# Side-chain swaps in a minibinder against a Fusobacterium Rrf2 family regulator

Target, an Rrf2 family transcriptional regulator from Fusobacterium (possibly one domain of it): MKLIQETTSAIKIISYLKTLAPGEIANAREISEKENLSLKFTLKILRKLCNHEIAQSYRGIKGGFCLIKEKISIYELGKIFQQDLKLTNNFESSTYSENIKEKLKEAEKLMQTLLDTITI

Starting design, an 89-residue minibinder: SAEEAEQAAEEAEQDAFFDELMADIDEALAEAQAREAAGEDVGEQRRAIRELRQLKRDVRKKRRKVRTLNMFRRLTLPPKLRRRRARNQ

Folding the sequences together gives this model.
């Protein structure tokens, strides 16, 4: 499975922020340079991370970003960036037997479990 | 190692699960095709055939994703990525 660029870039940004000492923050330019991303794209990802309470922003001349979540899974990041994790197009069909429906739910749980075991 | 054998057993169980799911879909597909050929509820059976074929494609895609994730899990995070999480200060 190939992760979309937003998800892989978020992984890079989070990994960098995890290297900061306690109380330390990093501005978006520093992050973008360290992870070889554009400043605009880095800000886009950081805003999403803040909106989902993974990171926190601080205003001012010495402002920047830090992580507030200790651990996050690939599943959580995939959901935030709307990576497709579903087996079907959101329909339960009367065509499917109950046995097929149960196995489809099990397959989705299997995918979620695998994505949840890979954390950063 | 015991860890490698345990993961291989989990992956084999996952493959067997998908084989069973595909077999169930194939059985439903064959039944719908037989009813269509017999003239029973033809419109409904044609719709069911289309839906089951699409479901089969979707399940194949997810099976490939599961296999990719298992490959990532076997490799774990690359040593350099883990070192960046632990060392890069």
């Amino acid at each position: 499975m190939k992760l979309i660029q937003e998800t892989t870039s978020a992984i890079k940004i989070i990994s960098y922020l995890k290297t900061l000492a306690p109380g330390e923050i990093a501005n978006a330019r520093e992050i973008s340079e360290k992870e070889n991303l554009s400043l605009k794209f880095t800000l886009k990802i950081l805003r999403k991370l803040c909106n989902h309470e993974i990171a926190q922003s601080y205003r001012g001349i010495k402002g920047g970003f830090c992580l507030i979540k200790e651990k996050i899974s690939i599943y959580e990041l995939g959901k935030i960036f709307q990576q497709d994790l579903k087996l079907t197009n959101n329909f339960e069909s009367s065509t499917y037997s109950e046995n097929i429906k149960e196995k489809l739910k099990e397959a989705e749980k299997l995918m979620q479990t695998l994505l949840d075991t890979i954390t950063i | 190692s015991a860890e490698e054998a345990e993961q291989a057993a989990e992956e084999a169980e996952q493959d067997a699960f998908f084989d069973e799911l595909m077999a169930d879909i194939d059985e439903a597909l064959a039944e719908a095709q037989a009813r269509e050929a017999a003239g029973e509820d033809v419109g409904e059976q044609r719709r069911a055939i289309r839906e089951l074929r699409q479901l089969k494609r979707d399940v194949r895609k997810k099976r490939r994703k599961v296999r990719t994730l298992n490959m990532f899990r076997r490799l774990t995070l690359p040593p350099k990525l883990r070192r960046r999480r632990a060392r890069n200060q």

The starting design met the target with two helices. Helix 1 lay along the target's N99 to L110, while helix 2 ran from the target's S93, T95 and Y96, past the loop around D84, to M111, L114 and L115. All structures and binding changes here were computed from modelled interfaces, and none was measured. Swaps always name binder residues.

## The faces of helices 1 and 2

Trial 1 was Q14K/F17I/L55M. Q14 had touched the target's L110, F17 its K103, E106 and A107, and L55 its Y96 and L104. Swapped into the starting design, the three changes severely impaired predicted binding. The variant could not be placed reliably on the target, so its contacts were unknown. Altering nonpolar contacts on both helices at once may have been the cause, and the starting design was kept.

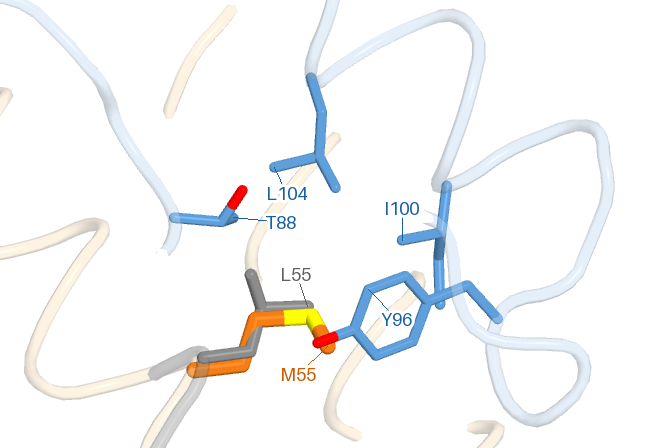
L55M near the target's T88, Y96, I100 and L104, with the variant laid onto the earlier pose and the old side chain in gray, the new one in orange and target residues in blue. Here and below, any dashes link polar atoms that lie close in one sampled model; some don't hold up in repeat predictions, and the text doesn't count them.

Trial 2, A32R/P79L, changed two residues with no steady hold on the target. Predicted binding was better than that of the starting design, and both swaps were carried forward. R32 only grazed the target's T95, while L79 settled against its K18 and I120. The binder's K65 gained a salt bridge to target D84, and the binder's R83 met target K18 despite their like charges. Leucine offers a nonpolar surface and the backbone hydrogen-bond donor that proline lacks, so it may have steadied helix 2, though its effect was not separated from that of A32R.

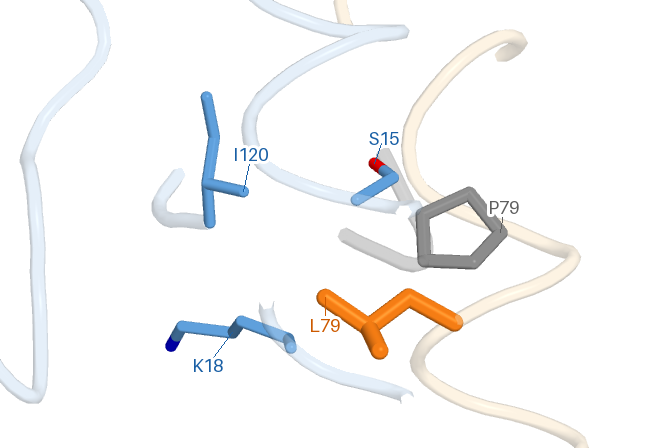
P79L with the target's S15, K18 and I120, the old binder laid onto the new pose.

Trial 3 was L52P/L79F/R82V. L52 had rested on the target's T95 and Y96, L79 on its K18 and I120, and R82 on its T19. Together, these swaps disfavored binding in the model and were dropped. None of the new residues held a steady contact, and the hydrogen bond from binder R47 to target T95 disappeared, as did the salt bridge to target D84. A proline within helix 2 could have distorted it, although the lost side-chain contacts might also account for the result.

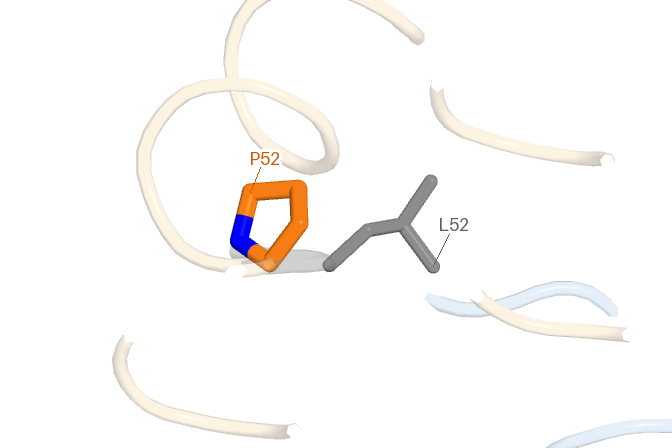
L52P, with the old binder laid onto the new pose and no target residue close enough to draw.

Trial 4, A28I, enlarged an alanine that just brushed the target's I100. For this variant, binding was expected to be weaker than that of the best design so far, and alanine stayed. I28 did pack against target I100, but binder K65 lost its salt bridge to target D84 and binder F72 left target T7. The branched side chain may have nudged the binder, gaining a local contact at the expense of distant ones.

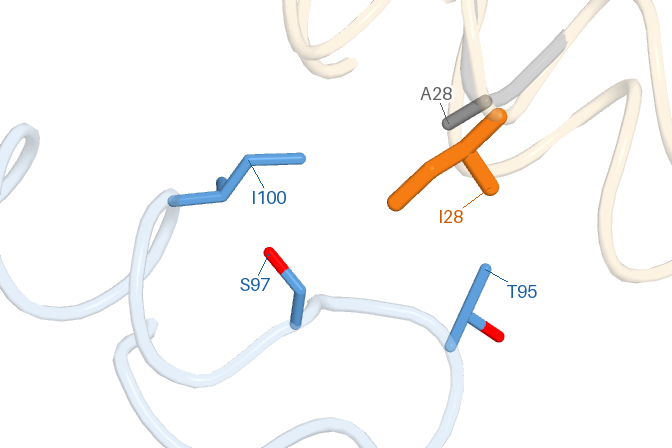
A28I beside the target's T95, S97 and I100, the old binder laid onto the new pose.

## The nonpolar patches and their polar edges

Trial 5 was L55F/F72V. L55 had lain against the target's Y96 and L104, and F72 against its T7, T8, I11 and I74. In this variant the modelled interaction was greatly weakened, and neither swap was kept. F55 added target I100 to its neighbors, while V72 retained I11 and I74 but no longer reached T7 or T8. Valine probably left space that the ring had filled, and the extra bulk at 55 may have contributed.

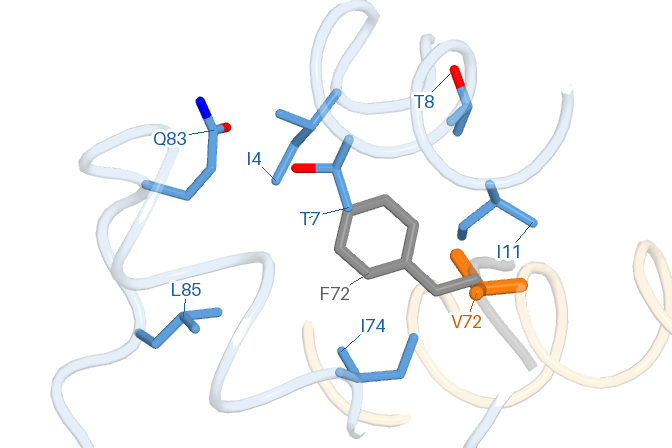
F72V among the target's I4, T7, T8, I11, I74, Q83 and L85.

Trial 6 was F17N/L69I. F17 had covered the target's K103, E106 and A107, and L69 had sat among its L85, M111, L114 and L115. Predicted binding deteriorated, so the pair was set aside. N17 made no lasting contact, and I69 lost target L85. A small polar amide is a poor substitute for a ring lying across the carbon portions of lysine and glutamate, and isoleucine's earlier branch point may have shortened its reach.

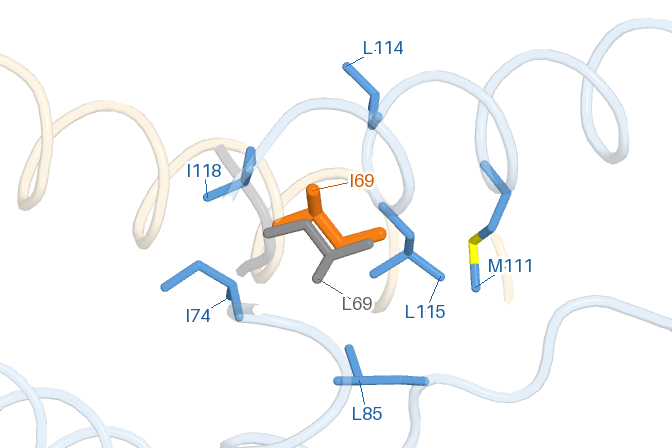
L69I with the target's I74, L85, M111, L114, L115 and I118.

Trial 7 was D24S/R73H. D24 had hydrogen-bonded to the target's N99, touched its I100 and formed a salt bridge with its K103, while R73 had leaned on its I118. Introduced into the best design so far, the pair impaired computed binding and was discarded. S24 kept only the hydrogen bond, and H73 still met target I118. Losing the negative charge opposite target K103 was a plausible cause, though binder F72 also slipped off target T7 and T8.

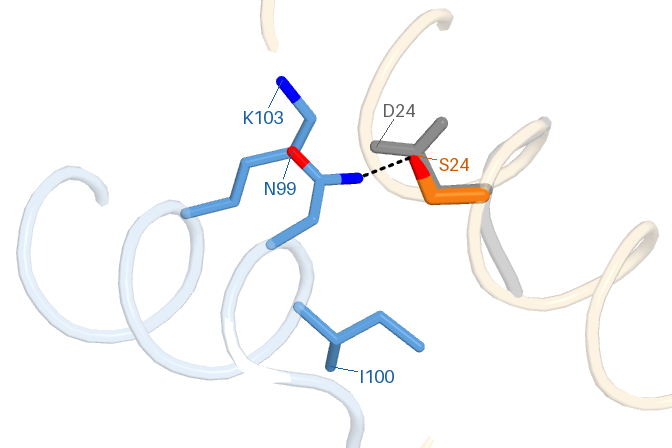
D24S facing the target's N99, I100 and K103, the old binder laid onto the new pose.

Trial 8, L55Y/L69F/R73Y, put aromatic rings at three positions. L55 had contacted the target's Y96 and L104, L69 its L85, M111, L114 and L115, and R73 its I118. Predicted binding was far worse than that of the best design so far, which stood. Y55 traded its former partners for target F91, F69 lost L85 but reached I74 and I118, and Y73 added I74. The binder's R47 and L52 both came away from target T95, suggesting that the rings were too bulky for helix 2 to sit as before.

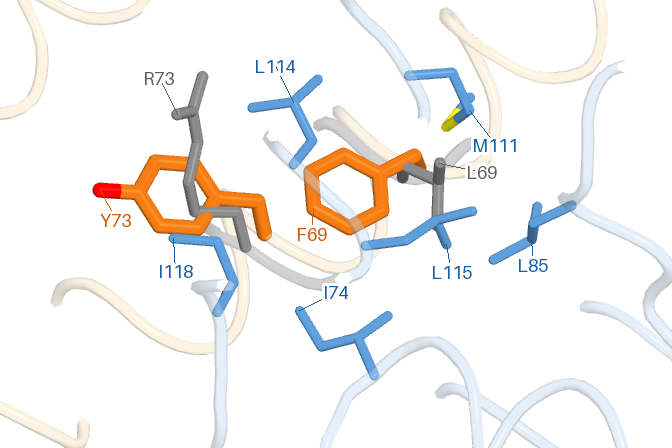
L69F and R73Y with the target's I74, L85, M111, L114, L115 and I118.

Trial 9 was K65H. The lysine had touched the target's D84 and M111, with a salt bridge to D84 and a hydrogen bond to the backbone of K86. The swap had a roughly neutral influence on predicted binding, and lysine was retained. H65 still touched both side chains and hydrogen-bonded to the backbone of target D84. The salt bridge therefore seemed dispensable when packing and a backbone hydrogen bond remained.

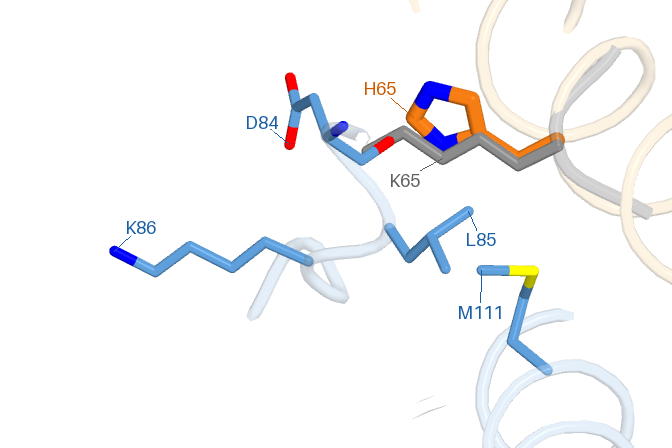
K65H beside the target's D84, L85, K86 and M111.

## Helix 2 and the binder's tail

Trial 10, L29I/A86L/R87A, changed three residues that made no regular contact with the target. Binding was expected to be stronger than that of the best design so far, and all three were carried forward. The new side chains also stayed clear of the target. Elsewhere, binder E51 gained contact with target Y96, binder L69 reached target I74, and binder R83 hydrogen-bonded to target S15. The benefit was presumably indirect, perhaps through helix shape, and could not be assigned to one swap.

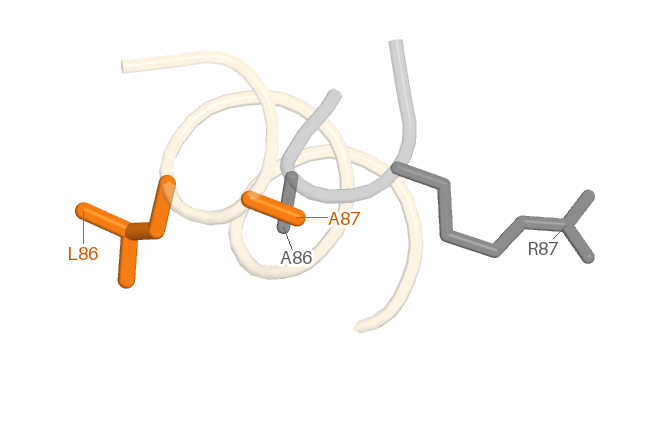
A86L and R87A, with the old binder laid onto the new pose and no target residue near enough to draw.

Trial 11 was I25V/E51T/R82W. I25 had skimmed the target's I100, E51 had hydrogen-bonded to its S93 and T95 and touched Y96, and R82 had sat near the like charge of its K34. The predicted interaction was much weakened, and the swaps were dropped. The pose shifted, with V25 against target I100, T51 touching only Y96 and W82 making no steady contact. Binder K65 also lost target D84 and M111. Threonine was probably too short to reproduce the glutamate's hydrogen bonds, which may have helped position helix 2.

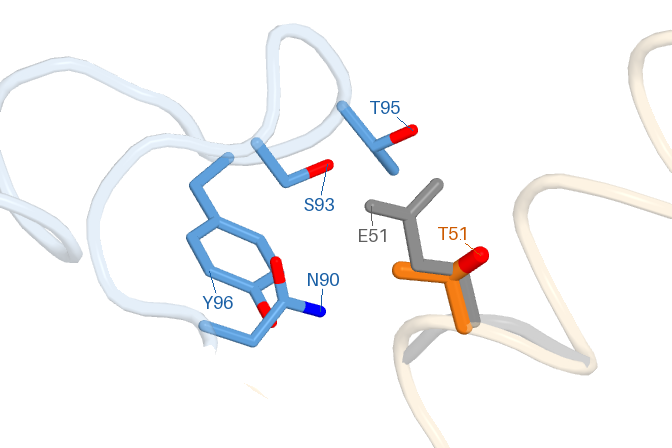
E51T near the target's N90, S93, T95 and Y96, the old binder laid onto the new pose.

Trial 12 was K61N/L69M/F72S. K61 had formed a salt bridge with the target's D84. L69 had nestled among the target's I74, L85, M111, L114, L115 and I118, and F72 among its I4, T7, T8, I11 and I74. Modelled binding deteriorated sharply, and none of the swaps was kept. N61 lost the bridge, M69 held only target M111, L114 and L115, and S72 merely grazed I118. A small polar serine probably left the ring's largely nonpolar patch uncovered, compounding the other losses.

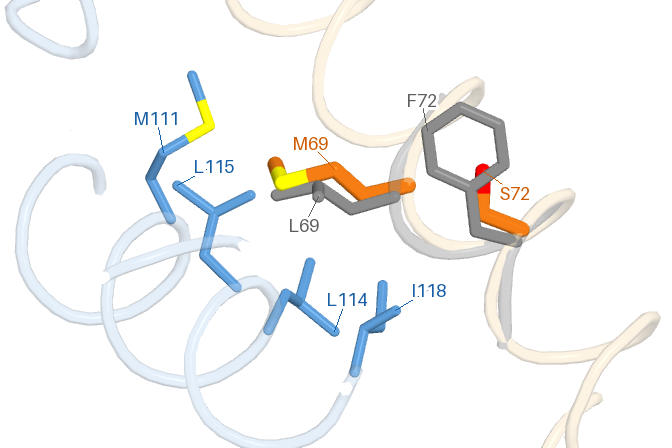
L69M and F72S with the target's M111, L114, L115 and I118, the old binder laid onto the new pose.

Trial 13, P78R, replaced a helix 2 proline that had no steady target contact. Swapped into the best design so far, it greatly boosted predicted binding and was carried forward. R78 itself made no steady contact either. Binder T76, however, now met target I11 and T119, and binder R73 met target L114, although some contacts farther back, such as binder L21 with target L104, were lost. Removing the proline likely let this stretch form a more regular helix and present its other side chains better.

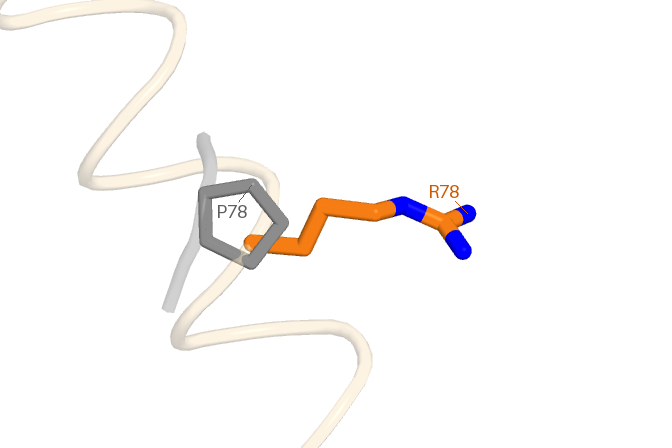
P78R, with no target residue close enough to draw.

## The target's I100, K103 and first helix

Trial 14 was I25L, at a residue that only lightly touched the target's I100. Predicted binding was on par with that of the best design so far, so isoleucine remained. L25 sat more firmly against target I100, while binder F72 lost target I4. As with A28I, closer contact with that target isoleucine brought no net benefit.

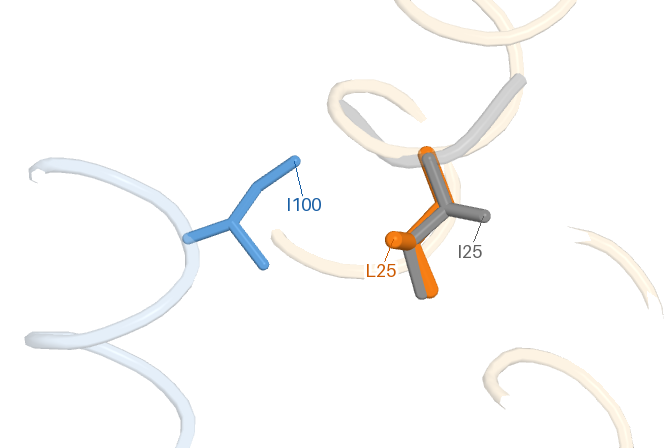
I25L next to the target's I100.

Trial 15 was E20R/L86M. E20 had just brushed the target's K103, and L86 had no consistent partner. The pair had little influence on computed binding and was not adopted. R20 placed a positive charge near target K103, and M86 reached target T19, while helix 2 lost contacts with target I4 and K12. Position 20 may have been exposed enough for water to soften the repulsion, or the two swaps may have offset each other.

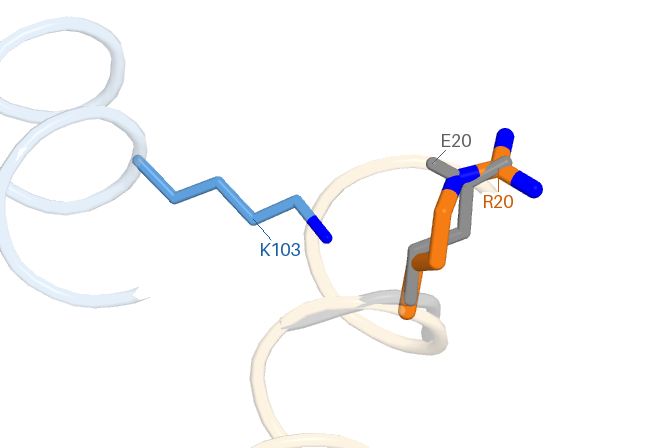
E20R next to the target's K103.

Trial 16 was I25T/F72V/L75M. I25 had grazed the target's I100, F72 had spanned its I4, T7, T8, I11, I74 and Q83, and L75 had rested on its T8, I11 and K12. Binding was expected to be weaker than that of the best design so far, which was kept. T25 and M75 preserved their predecessors' contacts, but V72 touched only target L3 and I74. Binder T68 and M71 also left target I4. As in trial 5, losing the large ring was a likely contributor.

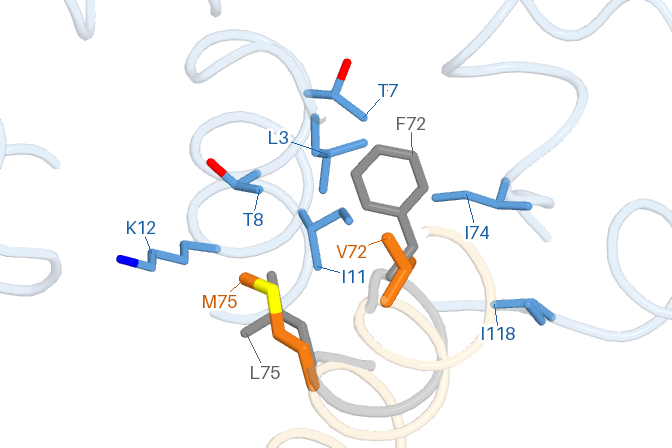
F72V and L75M with the target's L3, T7, T8, I11, K12, I74 and I118.

Trial 17 was F18T/L75Y. F18 had contacted the target's A107, and L75 its T8, I11 and K12. In this variant the modelled interaction was weakened, and both swaps were dropped. T18 no longer reached the target. Y75 kept the leucine's partners, but the neighboring binder F72 lost target I11. Both the missing ring on helix 1 and crowding by the tyrosine could have played a part.

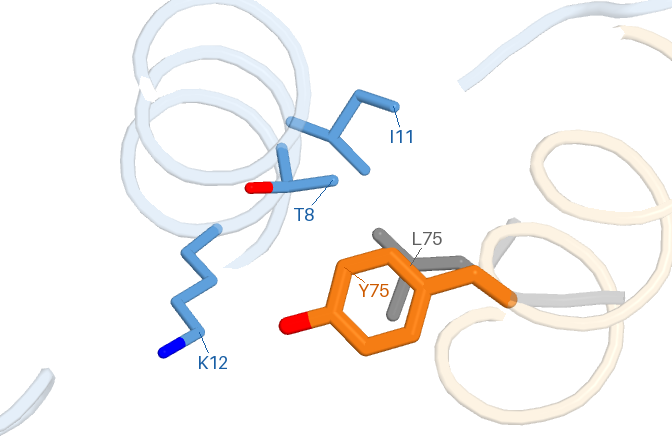
L75Y against the target's T8, I11 and K12.

Trial 18 was I25L/V66Y/F72T. I25 had skimmed the target's I100, V66 had touched its L110 and M111, and F72 had covered its I4, T7, T8, I11, I74 and Q83. Predicted binding deteriorated, and the variant was set aside. L25 lay against target I100, and Y66 added L114 and hydrogen bonds to the backbone of A107 and M111. T72, however, met only target L3 and I74. Since I25L alone had been neutral, the cost probably came from shrinking residue 72, enlarging residue 66, or both.

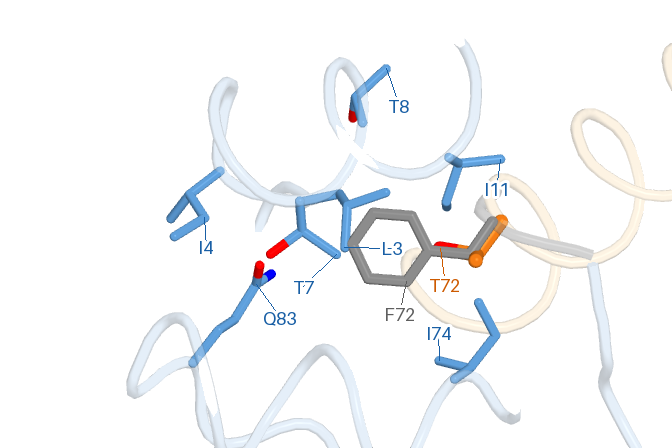
F72T among the target's L3, I4, T7, T8, I11, I74 and Q83.

## The whole interface

The best design overall came from trial 13 and carried L29I/A32R/P78R/P79L/A86L/R87A. Its interface was modelled with confidence, and its predicted binding was far better than that of the starting design.

Final design: SAEEAEQAAEEAEQDAFFDELMADIDEAIAERQAREAAGEDVGEQRRAIRELRQLKRDVRKKRRKVRTLNMFRRLTLRLKLRRRRLANQ

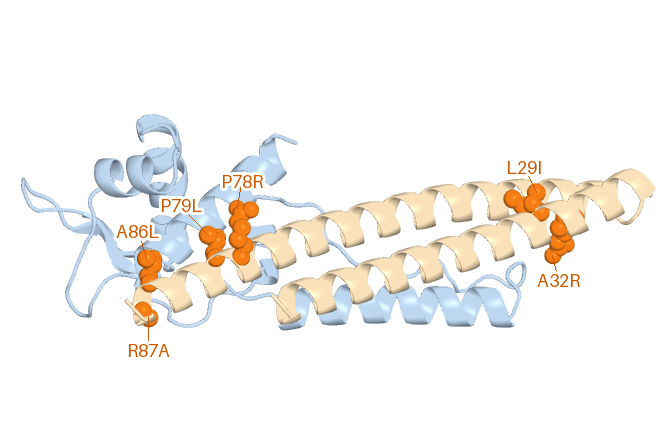
The whole final complex, with the target in pale blue, the binder in pale orange and side chains that differ from the start as orange spheres.

The predictions favored a long helix 2 with well-fitted nonpolar side chains. Binder F72 covered the patch around target I4, I11 and I74, binder L69 sat among target L85, M111, L114 and L115, and binder L52 and L55 met target Y96. On helix 1, the rings of F17 and F18 lay around target A107. Farther along helix 2, L75, T76 and L79 extended the interface over target I11. The evidence for individual residues was mostly indirect, because most swaps were made in groups.

At the polar edges, the predictions favored acidic side chains long enough to reach their partners: binder D24 opposite target N99 and K103, and binder E51 opposite target S93 and T95. Binder position 65 accepted lysine or histidine, and position 25 isoleucine or leucine.

The changes to avoid, according to the model, were those seen in poorer variants: small residues at binder positions 17, 18 and 72, aromatic rings at 55 and 69, isoleucine at 28, and proline within helix 2. Extra contacts at a swapped position did not reliably help. The clearest predicted gain from a single swap came from replacing a helix 2 proline with a residue that made no steady contact with the target at all.